Designing an antibody against a cellobiose phosphotransferase IIB component

The target is a putative cellobiose-specific phosphotransferase enzyme IIB component from the Terrabacteria group. Its binding site combines helical surfaces with neighboring loops, and the binder is an antibody Fv.

Target sequence: MKKITLLCAAGMSTSMLVKAMQKAAADENFECEIAAFPTSEAKEKAAGSDVILLGPQVRFQKGKIAELLPGIPVEAIDMRMYGRMDGAGVLKFAREKMNA

Starting antibody: VH: QVQLVQSGAEVKKPGASVKVSCKASGYTITDYPMNWVRQAPGQGLEWMGLINQKYDISNYAQKLQGRVTMTTDTSTSTAYMELRSLRSDDTAVYYCARLLYFGQFDYWGQGTLVTVSS VL: DIQMTQSPSSLSASVGDRVTITCKASQNINDFLGWYQQKPGKAPKRLIYSASKLDSGVPSRFSGSGSGTEFTLTISNLQPEDFATYYCQQTFIFPPTFGQGTKLEIK

Folding the sequences together gives this model.
């Protein structure tokens, strides 16, 4: 079971994006755990993730998060996908990055 | 060109329901969540809820839970907001608004006046 | 819910003036703040997103600043078409909430 963790500044779009990603995963029969947390909780909450996705507002923290959680891919979500809650698009991005 | 065109003004009695439509053109309606916002006469803006039918997402303002339903008909490119059990304090202009970058609303419908009076 | 408090509630100014409108959030909202202009009988129009980023087609005399809990909208070289009501909106936490509005009137 794959674990996808979103780190954000707790913006409105992040919670709705997680729900959209979960729906897309169910539609594709992709078994995964998807959850979002504030970047301040990264060390505790993102441990054991197969990929960490950053909301675009916190993309500047990519290096810091990668240092806190070595060995886990850390990638920023495309601003347009994030803003329109494009669940399938972000899920595809996550799946590509965890396989890289 | 993105446009959101809403149905006309309505006059209702307390206890009735109203269903306001919002027809989208210039984009695929399921690509962006649709918000509904209302404004009582002389008052500020109040968020009512959000719908994105593609992902089975709806989120309604807590004070309206149980009285509001938001739907989308993709074949007609039209969003709907239904408010039930109307009260006089539901008198307002109702707007649909498209959600885009950073959670702010980039395009708005022209507004629909709903008057609730006995 | 996050309360958004605008000040002043109204203000009078002349063409050519510089005006500043303040919006305070009841808790940290980072830069998840938009500014809207509304003229009588019209829908709101977005001016600023992400606290400081100008929307397409909005004149450069409009600017936004701030982060955290305190934000400002500044209109320089005020024009006749700028007399309207202005709202801030946070989208950091559900439900998104608006300030009470600031009515800008011609002096």
């Amino acid at each position: 079971m794959k674990k996808i963790t979103l780190l954000c500044a707790a913006g409105m779009s992040t919670s709705m994006l997680v729900k959209a990603m979960q729906k897309a995963a169910a539609d594709e029969n992709f078994e995964c755990e998807i959850a979002a947390f504030p970047t301040s909780e990264a060390k505790e909450k993102a441990a054991g993730s197969d990929v960490i996705l950053l909301g675009p507002q916190v993309r500047f923290q990519k290096g810091k998060i990668a240092e806190l959680l070595p060995g886990i891919p850390v990638e920023a979500i495309d601003m347009r996908m994030y803003g329109r809650m494009d669940g399938a698009g972000v899920l595809k991005f996550a799946r590509e990055k965890m396989n890289a | 060109q993105v446009q959101l065109v809403q149905s006309g003004a309505e006059v209702k009695k307390p206890g009735a329901s109203v269903k306001v439509s919002c027809k989208a053109s210039g984009y695929t309606i399921t690509d962006y969540p649709m918000n509904w916002v209302r404004q009582a006469p002389g008052q500020g803006l109040e968020w009512m809820g959000l719908i994105n039918q593609k992902y089975d997402i709806s989120n309604y303002a807590q004070k309206l839970q149980g009285r509001v339903t938001m739907t989308t008909d993709t074949s007609t490119s039209t969003a709907y907001m239904e408010l039930r059990s109307l009260r006089s304090d539901d008198t307002a202009v109702y707007y649909c608004a498209r959600l885009l970058y950073f959670g702010q609303f980039d395009y708005w419908g022209q507004g629909t006046l709903v008057t609730v009076s006995s | 819910d996050i309360q958004m408090t605008q000040s002043p509630s109204s203000l009078s100014a002349s063409v050519g003036d510089r005006v500043t409108i303040t919006c305070k959030a009841s808790q940290n909202i980072n830069d998840f703040l938009g500014w809207y202009q509304q003229k009588p009988g019209k829908a709101p129009k977005r001016l600023i997103y992400s606290a400081s980023k100008l929307d397409s087609g909005v004149p450069s005399r409009f600017s936004g600043s701030g982060s955290g809990t305190e934000f400002t909208l500044t209109i320089s070289n005020l024009q006749p078409e700028d007399f309207a009501t202005y709202y801030c909106q946070q989208t950091f936490i559900f439900p998104p909430t608006f300030g009470q509005g600031t009515k800008l009137e011609i002096k």

Methionines 12, 16, 79 and 85 give the site hydrophobic patches, bordered by Lys19, Lys23, Gln57, Arg59, Arg80 and Arg84. Antibody residues are marked HC (heavy chain) or LC (light chain), and unmarked residues are the target's. Numbering is sequential along each chain. All structures and effects on binding here come from computation, not experiment. The starting antibody is the first lead.

1. What do HC L99Y and LC N30F do? The pair is predicted to weaken binding. HC Tyr99 leaves Met85 for Met12 and Met16 and hydrogen-bonds to Ser13, while LC Phe30 rests against Ala9. However, HC Pro33 loses Arg84 and HC Tyr101 loses its hydrogen bond to Arg80, so the larger rings may disturb other contacts.

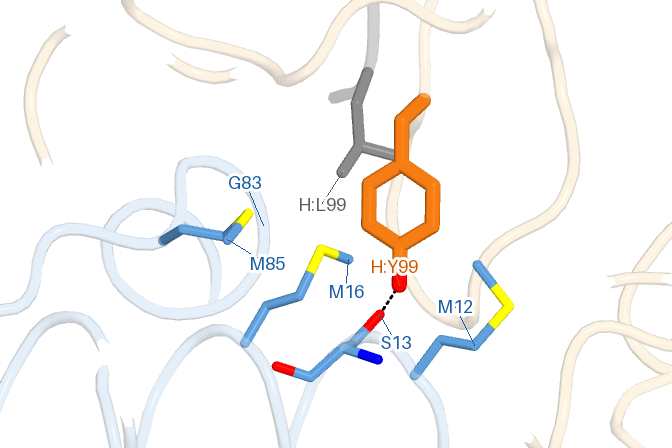
HC L99Y near Met12, Ser13, Met16 and Met85, with the old side chain gray, the new one orange and target residues blue. Throughout, dashed lines are the polar contacts of just the one model drawn; the text goes by what most predictions agree on, which may be fewer bonds.

2. How do HC N52L and S58T fare with LC F32Y and F94I? Predicted affinity is lower. HC Leu52 reaches Met85, LC Tyr32 adds hydrogen bonds to Gln57 and the Ala9 backbone, and HC position 58 stays out of contact. The smaller LC Ile94 keeps Met12 but loses Met16, and the same Arg80 and Arg84 contacts disappear as in round 1, perhaps outweighing the gains.

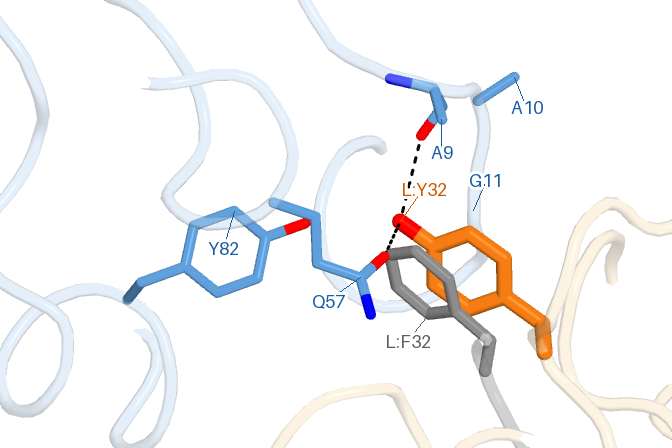
LC F32Y near Ala9, Gln57 and Tyr82.

3. What follows from LC F92Y and F94R? The variant is predicted to bind much more weakly, and no reliable pose emerges. In the current lead, LC Phe92 lies against Ala9 and Ala10, and LC Phe94 against Met12 and Met16. Placing a charge beside those methionines is a plausible cause.

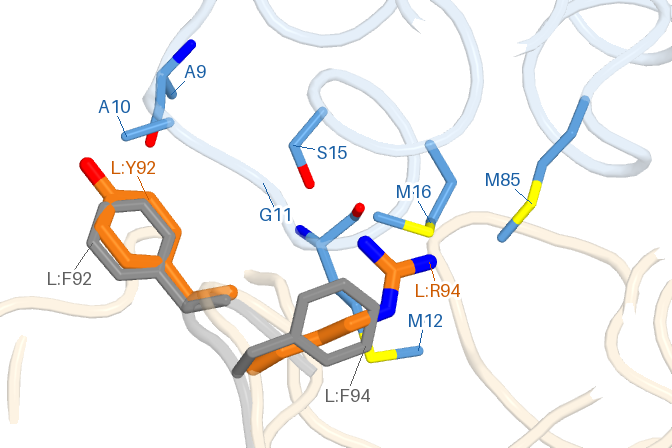
LC F92Y and F94R laid onto the earlier pose, near Ala9, Met12 and Met16.

4. What happens with HC N52Q, Y55S, I57F and N59M? Together they are predicted to destabilize the complex severely, leaving its arrangement uncertain. All four lie in CDR-H2, which in the current lead covers Met16, Lys19 and Ala20. Serine probably cannot replace the HC Tyr55 ring or its reach to the Gly87 backbone, though any of the four could contribute.

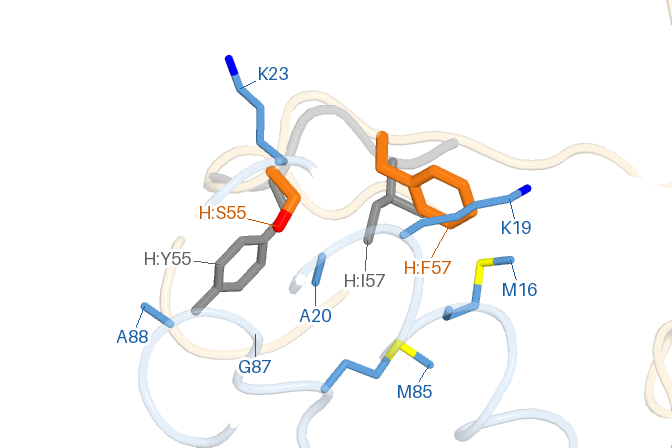
HC Y55S and I57F laid onto the earlier pose, near Met16, Ala20 and Gly87.

5. How does the antibody respond to HC L99Q, L100V and F102P with LC F94L? This set is predicted to boost binding, and it becomes the current lead. In CDR-H3, HC Gln99 trades Met85 packing for a hydrogen bond to the Gly83 backbone, HC Pro102 sits on Tyr82 and Gly83 instead of Met79, and HC Val100 makes only glancing contact. LC Leu94 moves from Met12 and Met16 to Ser13.

CDR-H2 also gains hydrogen bonds to Lys19 and Arg84, while the light chain gives up some Met12 contacts. A compact CDR-H3 may fit better around Gly83, but no single substitution can be credited.

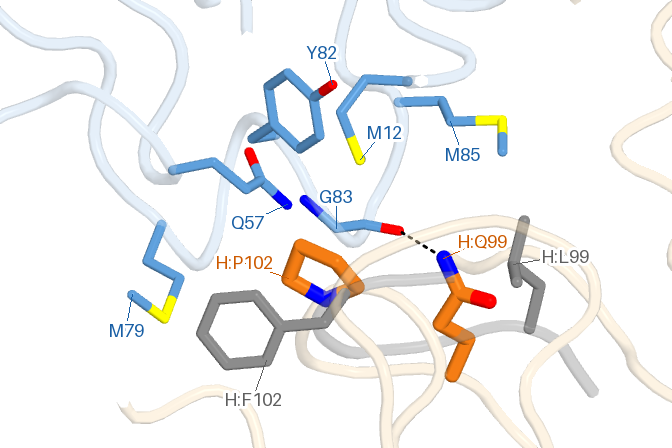
HC F102P and L99Q near Met79, Tyr82, Gly83 and Met85.

6. What comes of HC Y55I and LC F92Y? Predicted affinity is far lower. HC Tyr55 lies across Ala20, Lys23 and Gly87 and hydrogen-bonds to the Gly87 and Ala88 backbone. Isoleucine, lacking a hydroxyl, makes neither bond and settles on Met16, Lys19 and Ala20. LC Tyr92 keeps its packing and adds a backbone hydrogen bond to Gln57, so the heavy-chain substitution seems the likelier cause.

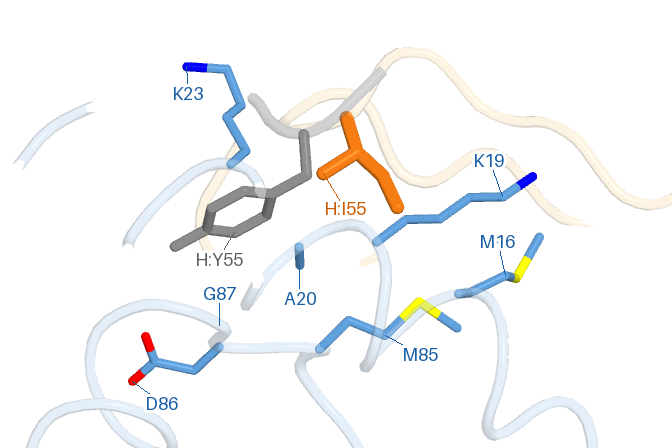
HC Y55I near Met16, Ala20, Lys23 and Gly87.

7. Where do HC Y55N and I57M with LC I93V and L94S take the design? They are predicted to diminish binding sharply. HC Asn55 only grazes the target, suggesting that polarity cannot stand in for the tyrosine's size. HC Met57 keeps Met16 but exchanges Ala20 and Met85 for Lys19. LC Ser94 loses the Ser13 contact, and LC position 93 remains marginal.

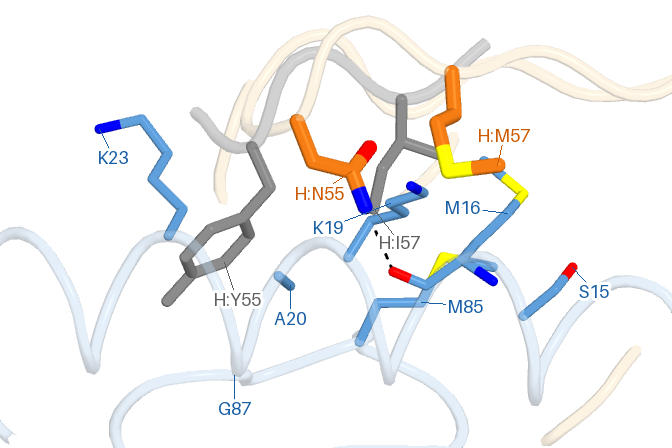
HC Y55N and I57M near Met16, Lys19, Ala20 and Met85.

8. What is the effect of HC Y32F and LC F92L? The variant is predicted to bind more weakly. HC Phe32 meets Arg84 just as the tyrosine does, while LC Leu92 keeps Gln57 and swaps Ala9 for Met12. A flat ring may suit that light-chain position better, but the contacts offer no clear explanation.

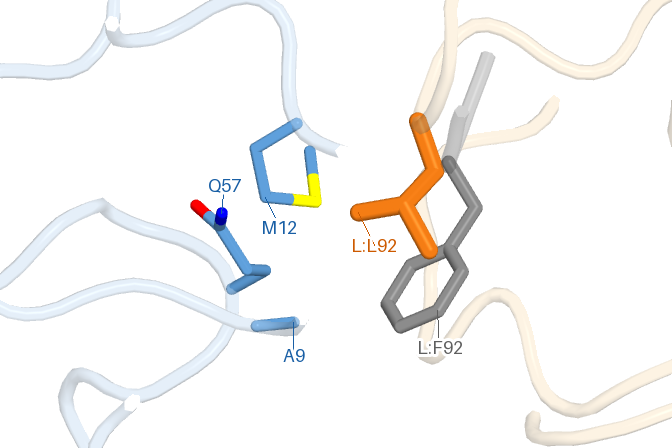
LC F92L near Ala9, Met12 and Gln57.

9. How do HC K54R, Y55S and P102G perform with LC S50L? They are predicted to weaken binding greatly, and the pose moves. HC Ser55 retains only Ala20, flexible HC Gly102 leaves Tyr82 and Gly83, and LC Leu50 finds no steady partner. HC Arg54 meets Asp86 but also brings its positive charge close to Arg84. A new salt bridge from HC Asp31 to Arg84 apparently cannot compensate.

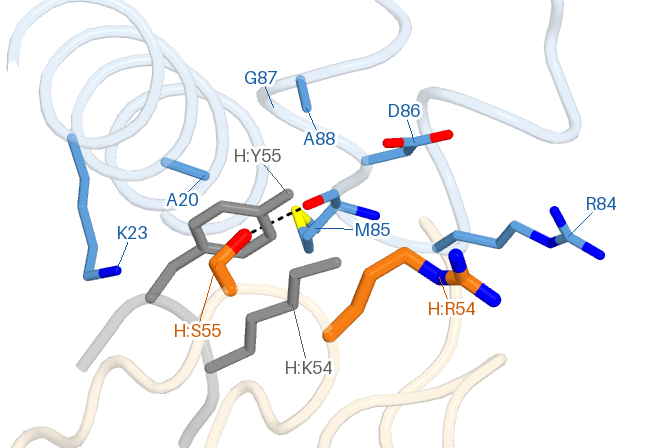
HC Y55S and K54R near Ala20, Arg84, Asp86 and Gly87.

10. What about HC D31G and K54R with LC K53T and I93V? Predicted affinity is essentially unchanged, so the current lead stays. HC position 31 bonds to Arg84 through its backbone, which glycine preserves. HC Arg54 only brushes the target, LC Thr53 stays clear of it, and LC Val93 adds contact with Gly11. These side chains appear peripheral.

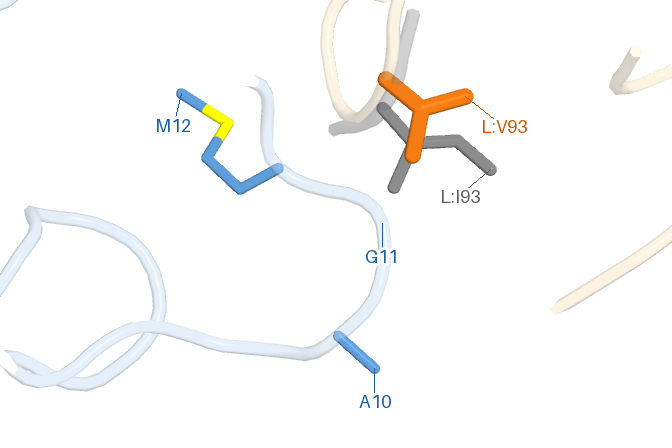
LC I93V near Ala10, Gly11 and Met12.

11. What results from HC N52L and LC N30Q? The pair is predicted to strengthen binding and is carried forward in the current lead. HC Leu52 gives up a hydrogen bond to the Arg84 backbone for hydrophobic packing on Met85. The longer LC Gln30 keeps its bond to the Gln57 backbone, packs against that residue and reaches Arg59 with another hydrogen bond. HC Asp56 also gains a salt bridge to Lys19.

HC N52L was part of the unsuccessful round 2, so its value may depend on the residues around it.

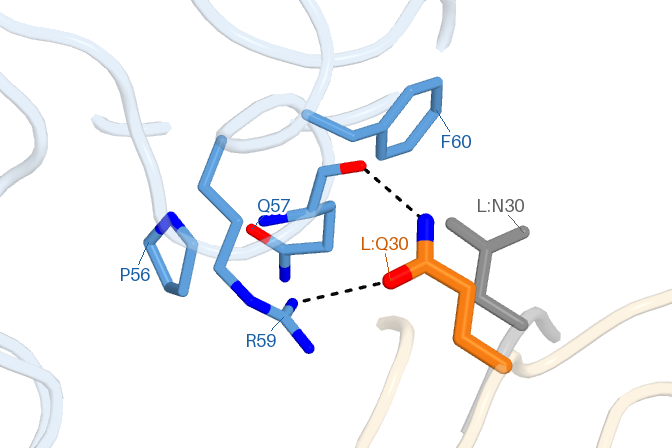
LC N30Q near Gln57 and Arg59.

12. How do HC P102F and LC Q30R affect the complex? They are predicted to destabilize it markedly. HC Phe102 keeps Met79 but loses Tyr82 and Gly83. LC Arg30 retains only the Gln57 backbone bond, and its charge is probably unwelcome beside Arg59. The salt bridge to Lys19 also breaks.

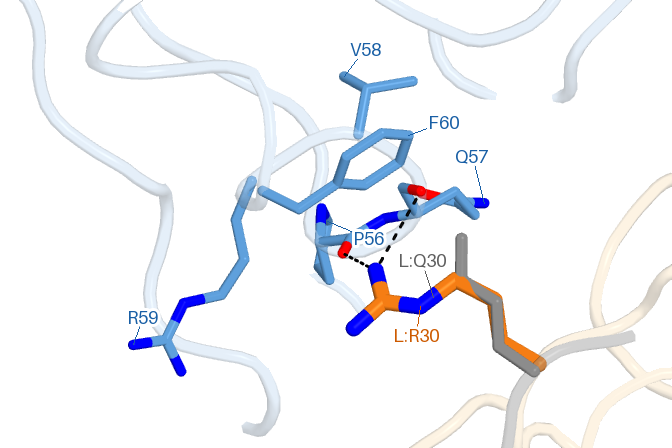
LC Q30R near Gln57 and Arg59.

13. What do HC L50F and K54H bring? Predicted affinity is much lower. HC Phe50 adds Met16 to its Met85 contact, and HC position 54 still just skims Lys23. Yet the Lys19 salt bridge disappears, as do the LC Gln30 packing on Gln57 and bond to Arg59. The bulkier ring may unsettle both chains.

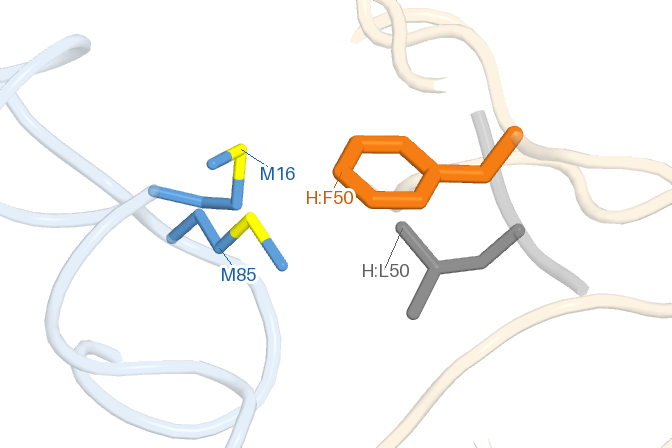
HC L50F near Met16 and Met85.

14. What happens with HC Y101V and LC F32Y? These are predicted to diminish binding. HC Val101 still meets Met79 and Arg80, though with a smaller side chain. LC Tyr32 adds hydrogen bonds to the Pro56 and Gln57 backbone, but LC Gln30 and LC Asp31 both release Arg59. As in round 2, the added hydroxyl's bonds come with losses elsewhere.

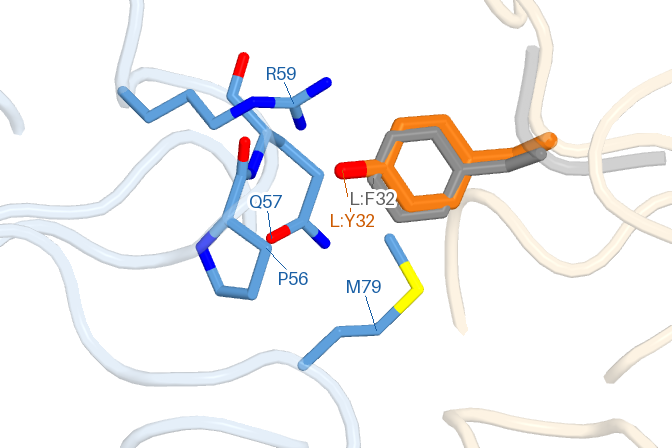
LC F32Y near Pro56, Gln57, Arg59 and Met79.

15. How does the design take HC S58T, Q99L, Y101L and P102F? It is predicted to bind far more weakly, in a shifted pose. HC Leu99 cannot make the glutamine's bond to Gly83 and turns to Met16. HC Leu101 loses Arg80, HC Phe102 moves to Gln57, and HC Thr58 remains out of contact. Despite new salt bridges to Lys23 and Arg84, the CDR-H3 fit seems to be undone.

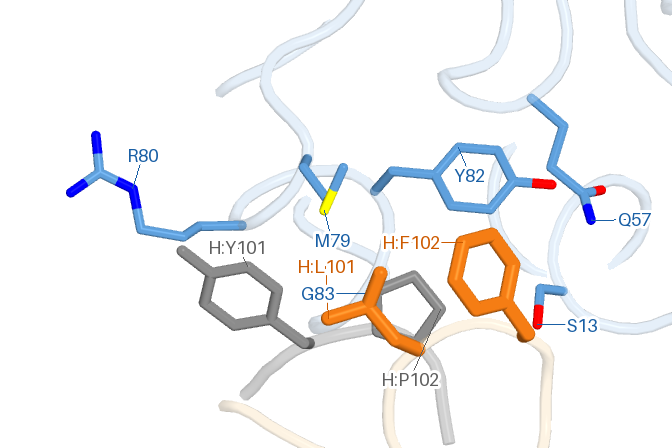
HC Y101L and P102F near Gln57, Met79, Arg80 and Gly83.

16. What follows from HC P33A, L52R, Y55F and P102Q? They are predicted to weaken binding drastically, with no dependable pose. In the current lead, both prolines pack against the target, HC Leu52 touches Met85, and HC Tyr55 bonds to the Ala88 backbone. Removing that hydroxyl or putting a charge against Met85 could be costly, but the four effects cannot be separated.

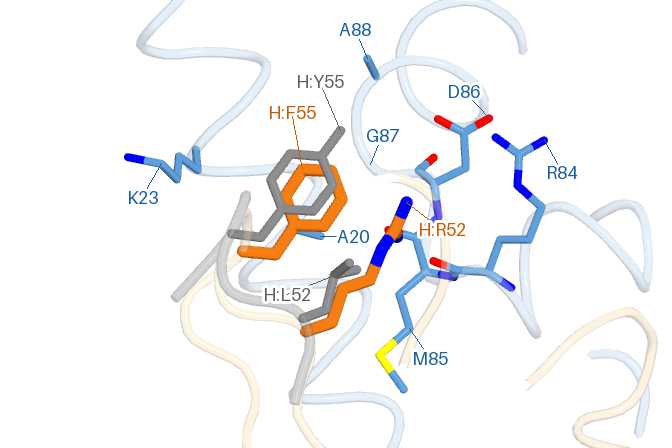
HC Y55F and L52R laid onto the earlier pose, near Arg84, Met85 and Ala88.

17. What do HC Y101L and Q104K do alongside LC Q30G and I93V? Predicted affinity is lower. HC Leu101 keeps Met79 and Arg80, HC Lys104 makes no steady contact, and LC Val93 picks up Ala10. LC Gly30 loses all the glutamine's contacts with Gln57 and Arg59, the most evident cost.

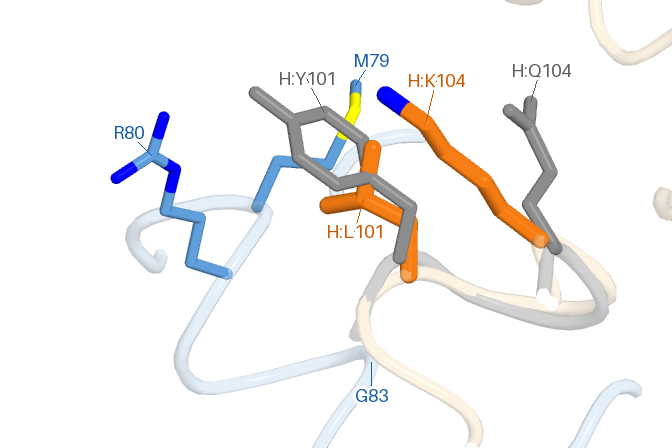
HC Y101L and Q104K, with target Met79, Arg80 and Gly83.

The best design is the lead from round 11, carrying HC N52L, L99Q, L100V and F102P with LC N30Q and F94L. It is predicted to bind much more tightly than the starting antibody, and its interface is modelled with confidence.

Final antibody: VH: QVQLVQSGAEVKKPGASVKVSCKASGYTITDYPMNWVRQAPGQGLEWMGLILQKYDISNYAQKLQGRVTMTTDTSTSTAYMELRSLRSDDTAVYYCARQVYPGQFDYWGQGTLVTVSS VL: DIQMTQSPSSLSASVGDRVTITCKASQNIQDFLGWYQQKPGKAPKRLIYSASKLDSGVPSRFSGSGSGTEFTLTISNLQPEDFATYYCQQTFILPPTFGQGTKLEIK

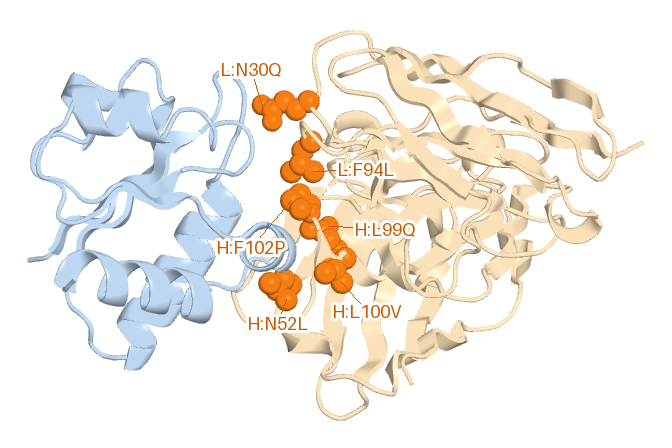
The final complex, with the target pale blue, the antibody pale orange and side chains that differ from the start as orange spheres.

What does this target want from a binder? Since substitutions always came in groups, each preference is an inference. The predictions favor aliphatic side chains at HC 50, 52 and 57 around Met85 and Met16, and tyrosine at HC 55, spanning Ala20, Lys23 and Gly87 and bonding to the target backbone. Around Gly83 they favor glutamine at HC 99 and compact proline at HC 102, with HC Tyr101 over Met79 and Arg80. HC Tyr32 and HC Pro33 cover Arg84.

At the rim, the predictions favor HC Asp56 facing Lys19, LC Gln30 and LC Asp31 facing Arg59, and phenylalanines at LC 32 and 92 against Gln57. They disfavor replacing HC Tyr55 or HC Pro102, adding bulk at HC 50, and placing positive charge beside the target's arginines or methionines. A new contact appears worthwhile only when it does not cost more elsewhere.